# Reshaping a nanobody against an MmcQ/YjbR family DNA-binding protein

An arginine on a strand of the target, an MmcQ/YjbR family DNA-binding protein, sits where the CDR1 and CDR3 loops of a nanobody converge. Each design below mutates that nanobody and is compared with the baseline, the best design so far. All structures and effects on binding here come from computer prediction, and none from the bench.

Target sequence: MTYERFRRLCLAQPEAEQVETWGEATFRVRGRIFAIASPEGQSVSLKASLDDQAGLVAMDPKTFSPSAYTGRFGWVRVRLAGLGVELGEKLVRNAWERTAPRRLVGQNARRR

Starting nanobody: EVQLVESGGGLVQAGGSLRLSCVASGIDIEGDIMAWYRQPPGNERDWVATIHETRTVYADSVKGRFTVSRDNAKNTLYLQMNSLEPEDTATYYCWDFDRAIWGQGTLVTVSS

Predicted complex (target, then binder):
């Protein structure tokens, strides 16, 4: 997927906002970062779990790898060119759900 | 009004111990990836240790001597530094990864 598509997926999440931090786009909910991307970069980082990270890396190690320094805490680095839209939507939603306050996650689920 | 404030720095003899504190205000650090960095005089900022929940990771140069911990009830991150060496002389900084916030730093000087 393209960076612009990834950006739109992040900003479609409830209360998501983009904050530029040290030359990188950070995507946040209530001040906490759930995704990081550079506009020039072909890679992004997403908050995940250690189990999900391991599964993604095993499935496609060219697209998925542990993030530098934070990979031990479940963050995954993703090459956007290898990321399909359907999986990208799931990963962005999951990153947001792991980051957002529990009440906001519950309110969003009940709207479905 | 959001800030991280380090304290506990000072002058210590080689082989001694210090405990650094980082008190957060205006935010809740529970669940955040928190880290300690240090900047030796005239050098770049170097990573020291990271904590998320109970999982910890250390730079090789401090393993076995330094312990990172936190007290969520006090909204405080700690660095216990034992067996201090002159090479540990630096300004020590607290870092909240999830929010991309640095503290102001506290100076540690280790004399031989």

Numbering runs sequentially along each chain, with no antibody scheme. At the start, the binder's CDR1 makes polar contacts with that arginine, target R32, while CDR2 gathers around F73 in a target loop. CDR3 reaches target W22, I33, K47 and a patch formed by I36, T70 and W75.

## Design 1: R55→I + R99→F

Binder R55, in CDR2, rests on target F73. In CDR3, R99 makes a backbone hydrogen bond to target R28 and lies against the similarly charged target R32.

The design is predicted to bind more tightly and becomes the baseline. I55 still meets F73, while F99 keeps the backbone bond and covers target G31 and R32. Binder D98 also settles against R32, and framework W102 leaves target W22. Relief of charge repulsion is a plausible cause, though either mutation could contribute.

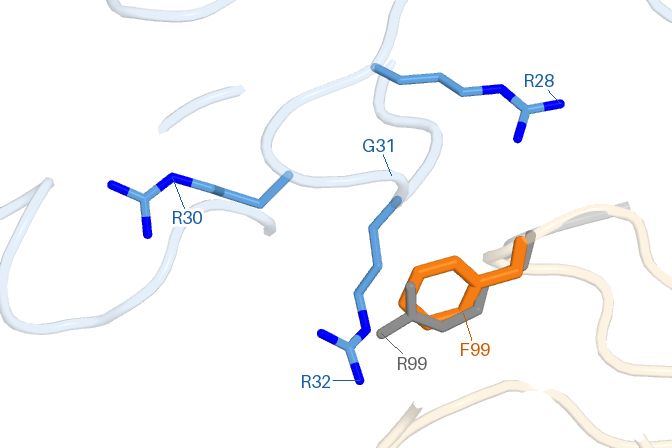
R99→F beside target R28, G31 and R32, with the old side chain gray, the new one orange and target residues blue. The close-ups each come from a single predicted structure, whose polar contacts are dashed; the description keeps to bonds found in a majority of the models.

## Design 2: T50→Y + F97→L

T50 in CDR2 touches target F73, and F97 in CDR3 spans target I36, T70 and W75.

The result is a large predicted loss. Y50 still reaches F73, but L97 retains only T70, and binder I33 loses its own contact with T70. Leucine may be too small for the patch, although the bulkier tyrosine could share the blame.

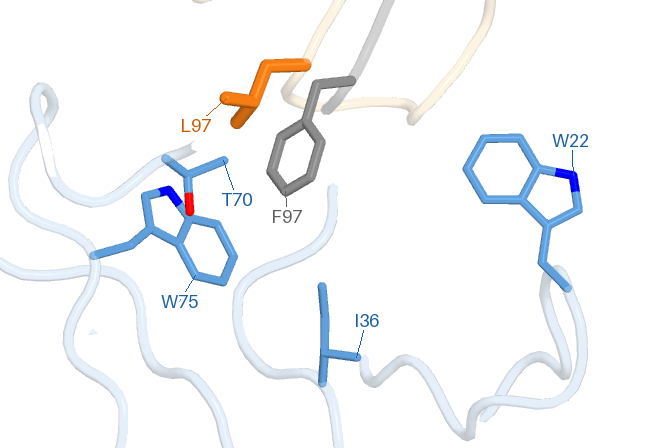
F97→L with target W22, I36, T70 and W75.

## Design 3: D32→G + D98→G

D32 in CDR1 forms a salt bridge with target R32. D98 in CDR3 forms one with target K47, leans on R32 and bonds backbone to backbone with target I33.

This pair underperforms badly in silico, and the nanobody cannot be placed reliably. Glycines remove both charges and may also loosen the loops.

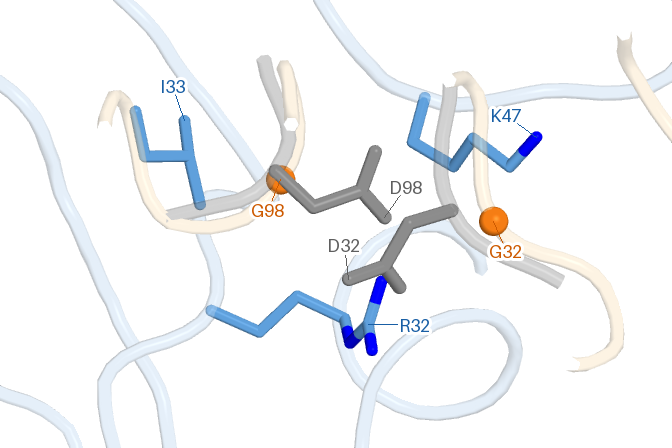
D32→G and D98→G with target R32, I33 and K47.

## Design 4: F99→Q + A100→M

Binder F99 covers target G31 and R32, and its CDR3 neighbor A100 sits against target W22.

Binding is predicted to be much weaker. With no trustworthy pose, one can only guess that the lost ring or crowding near W22 is responsible.

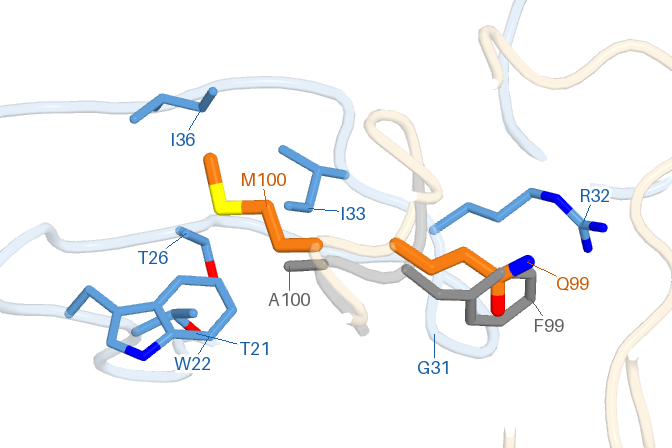
F99→Q and A100→M with target W22, G31, R32 and I33.

## Design 5: D28→K + D32→G

Both CDR1 aspartates engage target R32, D28 through a backbone hydrogen bond and D32 through its salt bridge.

The mutations are predicted to diminish binding sharply, and the binding position becomes uncertain. A more positive CDR1 may be a poor partner for an arginine.

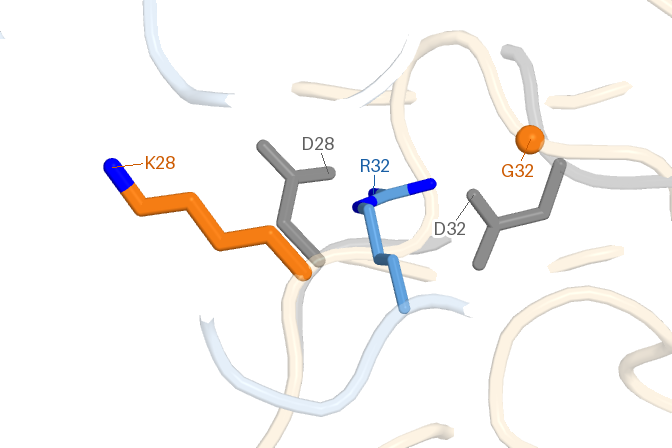
D28→K and D32→G with target R32.

## Design 6: I33→L + A100→E

The binder's I33, in CDR1, contacts target T70 and F73, while A100 touches target W22.

Together the mutations are predicted to be very harmful. L33 keeps the same partners, and E100 gains a salt bridge to target R28 and a contact with target I33. However, neither position 100 nor binder W95 now touches W22, which suggests that a new ion pair may not repay lost nonpolar contact.

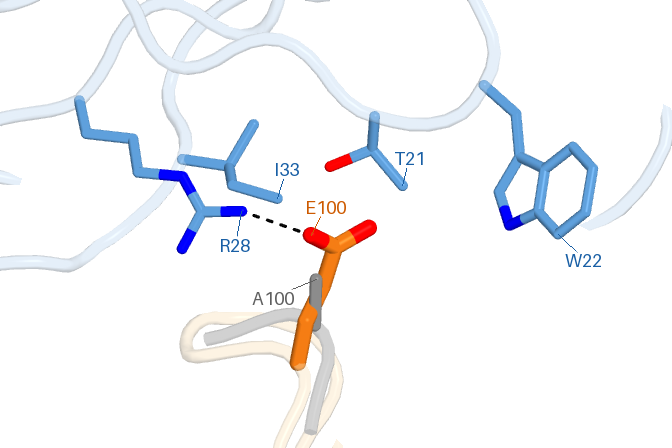
A100→E with target T21, W22, R28 and I33.

## Design 7: D98→A + F99→D

Binder D98 pairs with target K47, and F99 lies over target G31 and R32. The mutations effectively move a negative charge one step along CDR3.

A large predicted loss follows, with no dependable pose. Giving up both the salt bridge and the ring probably costs more than the relocated acid offers.

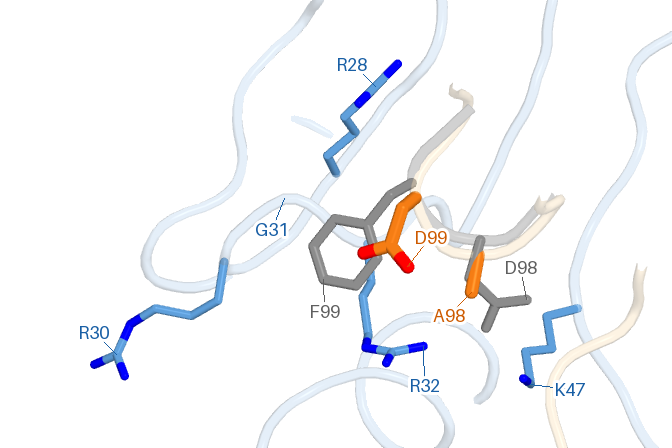
D98→A and F99→D with target R28, G31, R32 and K47.

## Design 8: F99→W + A100→R

Binder F99, on target G31 and R32, and A100, on target W22, both become larger.

The design is predicted to bind far more weakly. Its contacts are unresolved, but extra bulk and a positive charge near the target's arginines are possible liabilities.

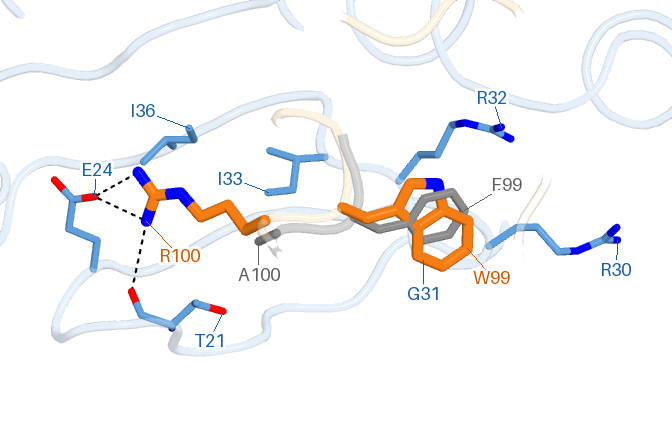
F99→W and A100→R with target T21, E24, G31 and R32.

## Design 9: I33→V + D98→Y

Binder I33 rests against target T70 and F73, and D98 links CDR3 to target R32, I33 and K47.

In silico, this design falls far below the baseline and finds no convincing placement. Tyrosine cannot form the salt bridge, which may matter more than the modest trim to valine.

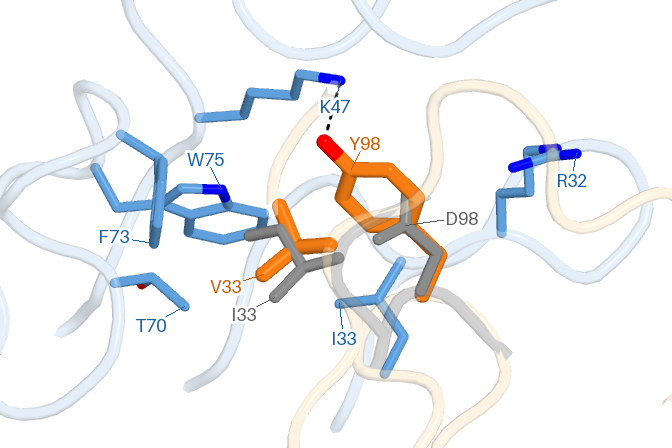
I33→V and D98→Y with target R32, K47, T70 and F73.

## Design 10: D32→E + W95→I

Binder D32 pairs with target R32, and W95 in CDR3 lies against target W22.

The predicted loss is again large, and the pose too uncertain to read. Glutamate preserves the charge, so its extra length or the missing tryptophan ring is the likelier problem.

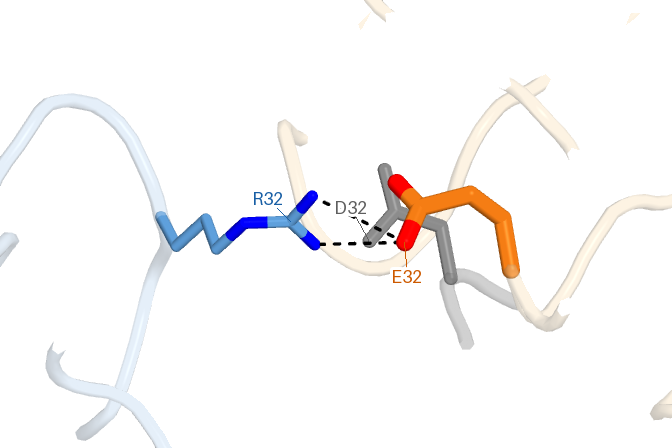
D32→E with target R32.

## Design 11: T50→N + H52→Y

T50 and H52 both belong to the CDR2 cluster around target F73.

The pair is predicted to boost binding and is carried into the baseline. N50 and Y52 touch the same phenylalanine, so the contacts alone do not explain the gain. Tyrosine's larger ring may fit it better.

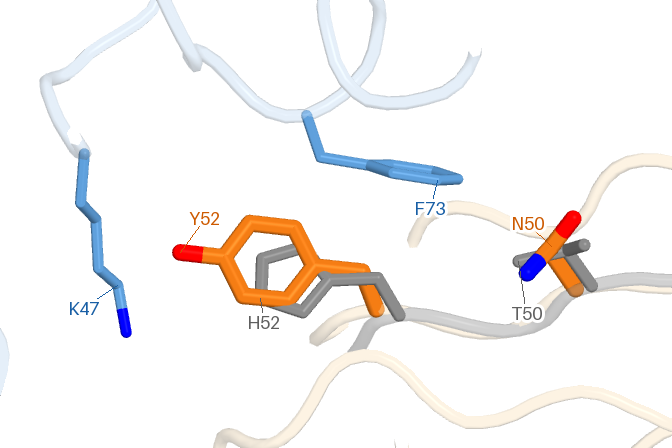
T50→N and H52→Y with target K47 and F73.

## Design 12: Y52→N + F99→L

Binder Y52 sets its ring against target F73, as F99 does against target G31 and R32.

This design strongly underperforms in silico. N52 and L99 keep their partners, although binder V57 loses touch with F73. The smaller side chains probably cover these surfaces less fully.

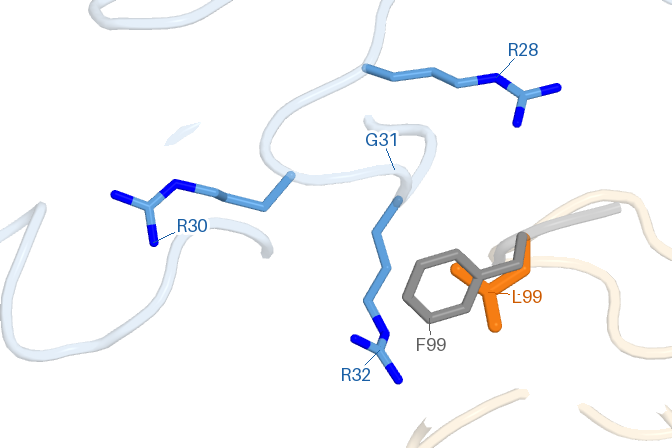
F99→L with target R28, R30, G31 and R32.

## Design 13: D28→A + F97→N

Binder D28 makes a backbone hydrogen bond to target R32, and F97 occupies the target's I36, T70 and W75 patch.

The design is predicted to bind more weakly. A28 keeps the backbone bond, but N97 only grazes target I33 and T70. New contacts of framework W47 with target R72 and W102 with target W22 apparently fail to make up for the vacated patch.

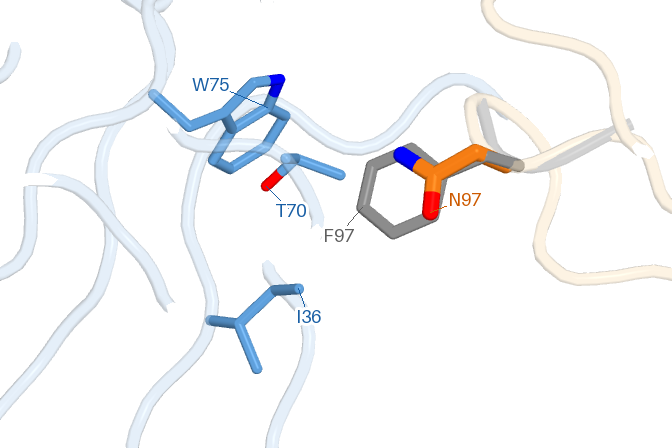
F97→N with target I36, T70 and W75.

## Design 14: I55→R + F99→Y

Binder I55, which touches target F73, reverts to arginine. F99, over target G31 and R32, gains a hydroxyl.

The combination is predicted to be harmful. Y99 keeps the old contacts and adds a hydrogen bond to R32, but R55 merely brushes target L50 and R72, and binder V57 also leaves F73. Thinner coverage of F73 seems the likelier cause.

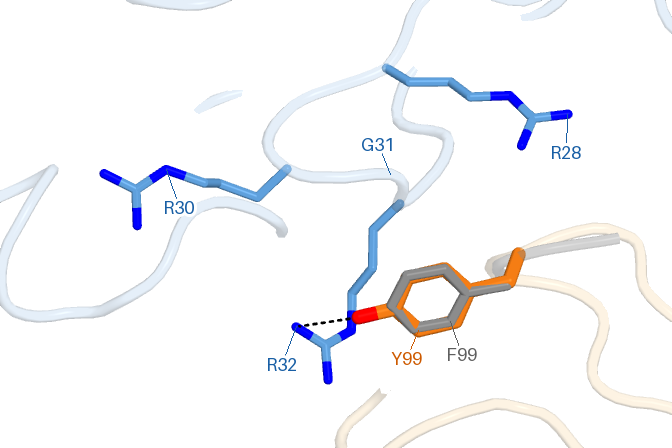
F99→Y with target R28, R30, G31 and R32.

## Design 15: D32→E + I55→T

Binder D32 holds its salt bridge to target R32, and I55 offers target F73 a nonpolar surface.

Predicted binding drops steeply, and no reliable arrangement emerges. Glutamate at position 32 accompanies a large loss, as in design 10, hinting that length matters there, though the smaller, more polar T55 may also hurt.

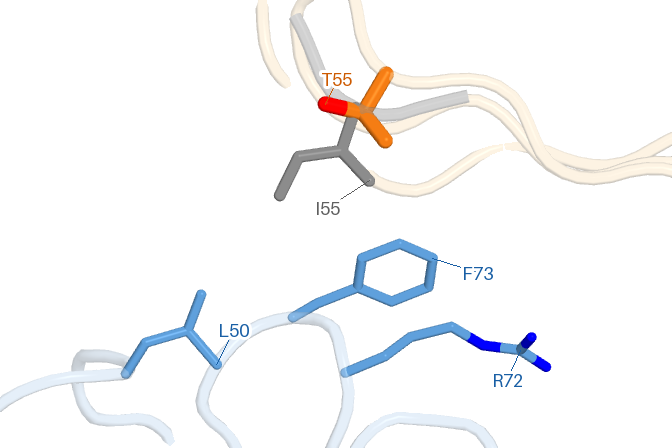
I55→T with target L50, R72 and F73.

## Design 16: F97→S + F99→Q

Binder F97 contacts target I36, T70 and W75, and F99 contacts target G31 and R32.

Making both polar brings a large predicted loss and leaves the pose in doubt. CDR3 presumably relies on the broad surfaces of these rings.

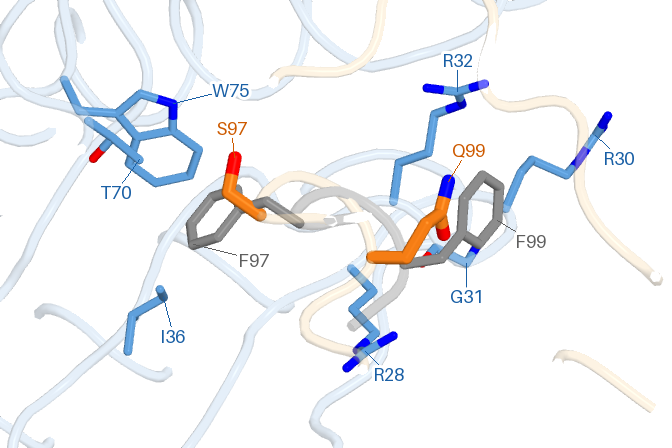
F97→S and F99→Q with target G31, R32, I36, T70 and W75.

## Design 17: D28→T + D32→S

Binder D28 and D32 meet target R32 through a backbone hydrogen bond and a salt bridge, respectively.

The design outperforms the baseline in silico and replaces it. T28 keeps the backbone bond, S32 hydrogen-bonds to R32, and binder E30 regains a backbone bond to R32 seen in the starting complex. Binder D98 now forms salt bridges with both target R32 and K47. Position 32 evidently need not be charged: serine may preserve a short polar contact while freeing the arginine to pair with D98.

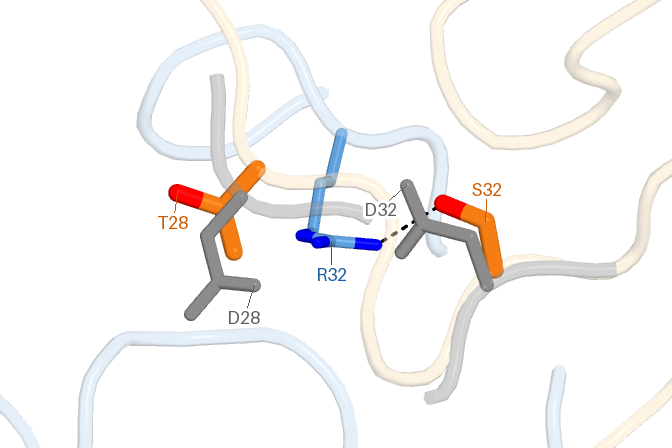
D28→T and D32→S with target R32.

## Design 18: G31→T + F97→H

The binder's G31, in CDR1, only skims target R32 and K47, while F97 covers target I36, T70 and W75.

The mutations are predicted to diminish binding greatly. T31 adds no firm contact, H97 keeps T70 and W75 but loses I36, and binder E30 loses its bond to R32. Histidine may be too small and polar for the patch, and threonine may distort CDR1.

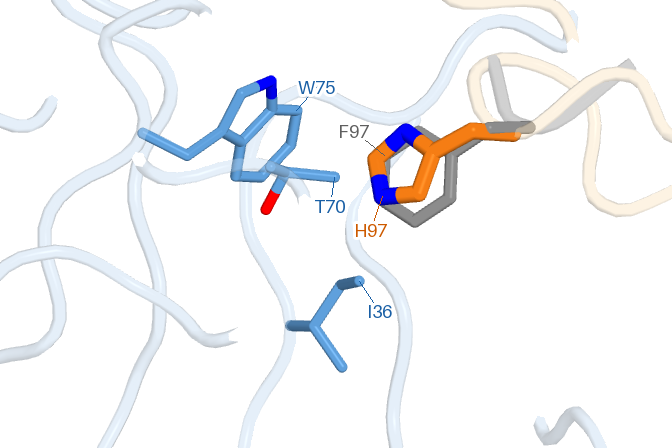
F97→H with target I36, T70 and W75.

## The final design: D28→T + D32→S + T50→N + H52→Y + R55→I + R99→F

The best overall is design 17, which also carries the mutations of designs 1 and 11. It is predicted to bind far more tightly than the starting nanobody, and its interface is modeled with confidence.

Final nanobody: EVQLVESGGGLVQAGGSLRLSCVASGITIEGSIMAWYRQPPGNERDWVANIYETITVYADSVKGRFTVSRDNAKNTLYLQMNSLEPEDTATYYCWDFDFAIWGQGTLVTVSS

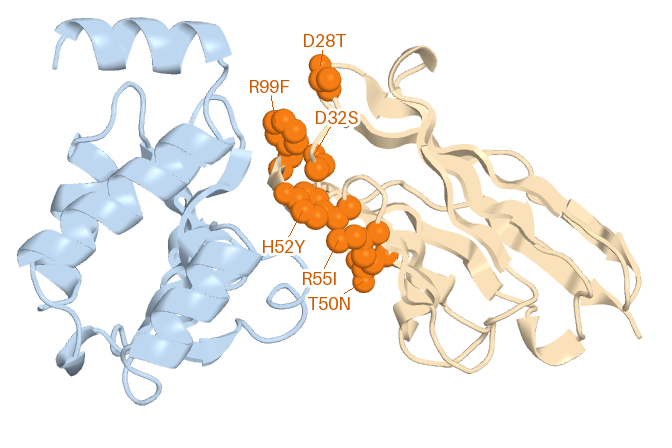
The whole final complex, with the target pale blue, the binder pale orange and side chains that differ from the start as orange spheres.

## What this target wants from a binder

Because the mutations come in pairs, preferences at single positions are inferences. In CDR3, the predictions favor phenylalanine at 97 for target I36, T70 and W75, and aspartate at 98 for target R32 and K47. Position 99 appears to suit an uncharged ring over target G31 and R32, with phenylalanine the best supported. Near target W22, they favor keeping W95 and a small residue at 100.

Around target F73, the predictions favor a largely nonpolar cluster of binder I33, Y52, I55 and V57, together with N50. Facing target R32, they favor a short polar side chain at 32, while position 28 keeps its backbone bond with several side chains.

They disfavor smaller or polar replacements for F97, removal of D98, bulk or charge at 100, glycine or glutamate at 32, and positive charge beside target R32. An added salt bridge or hydrogen bond is unlikely to help if the design also uncovers target W22 or F73.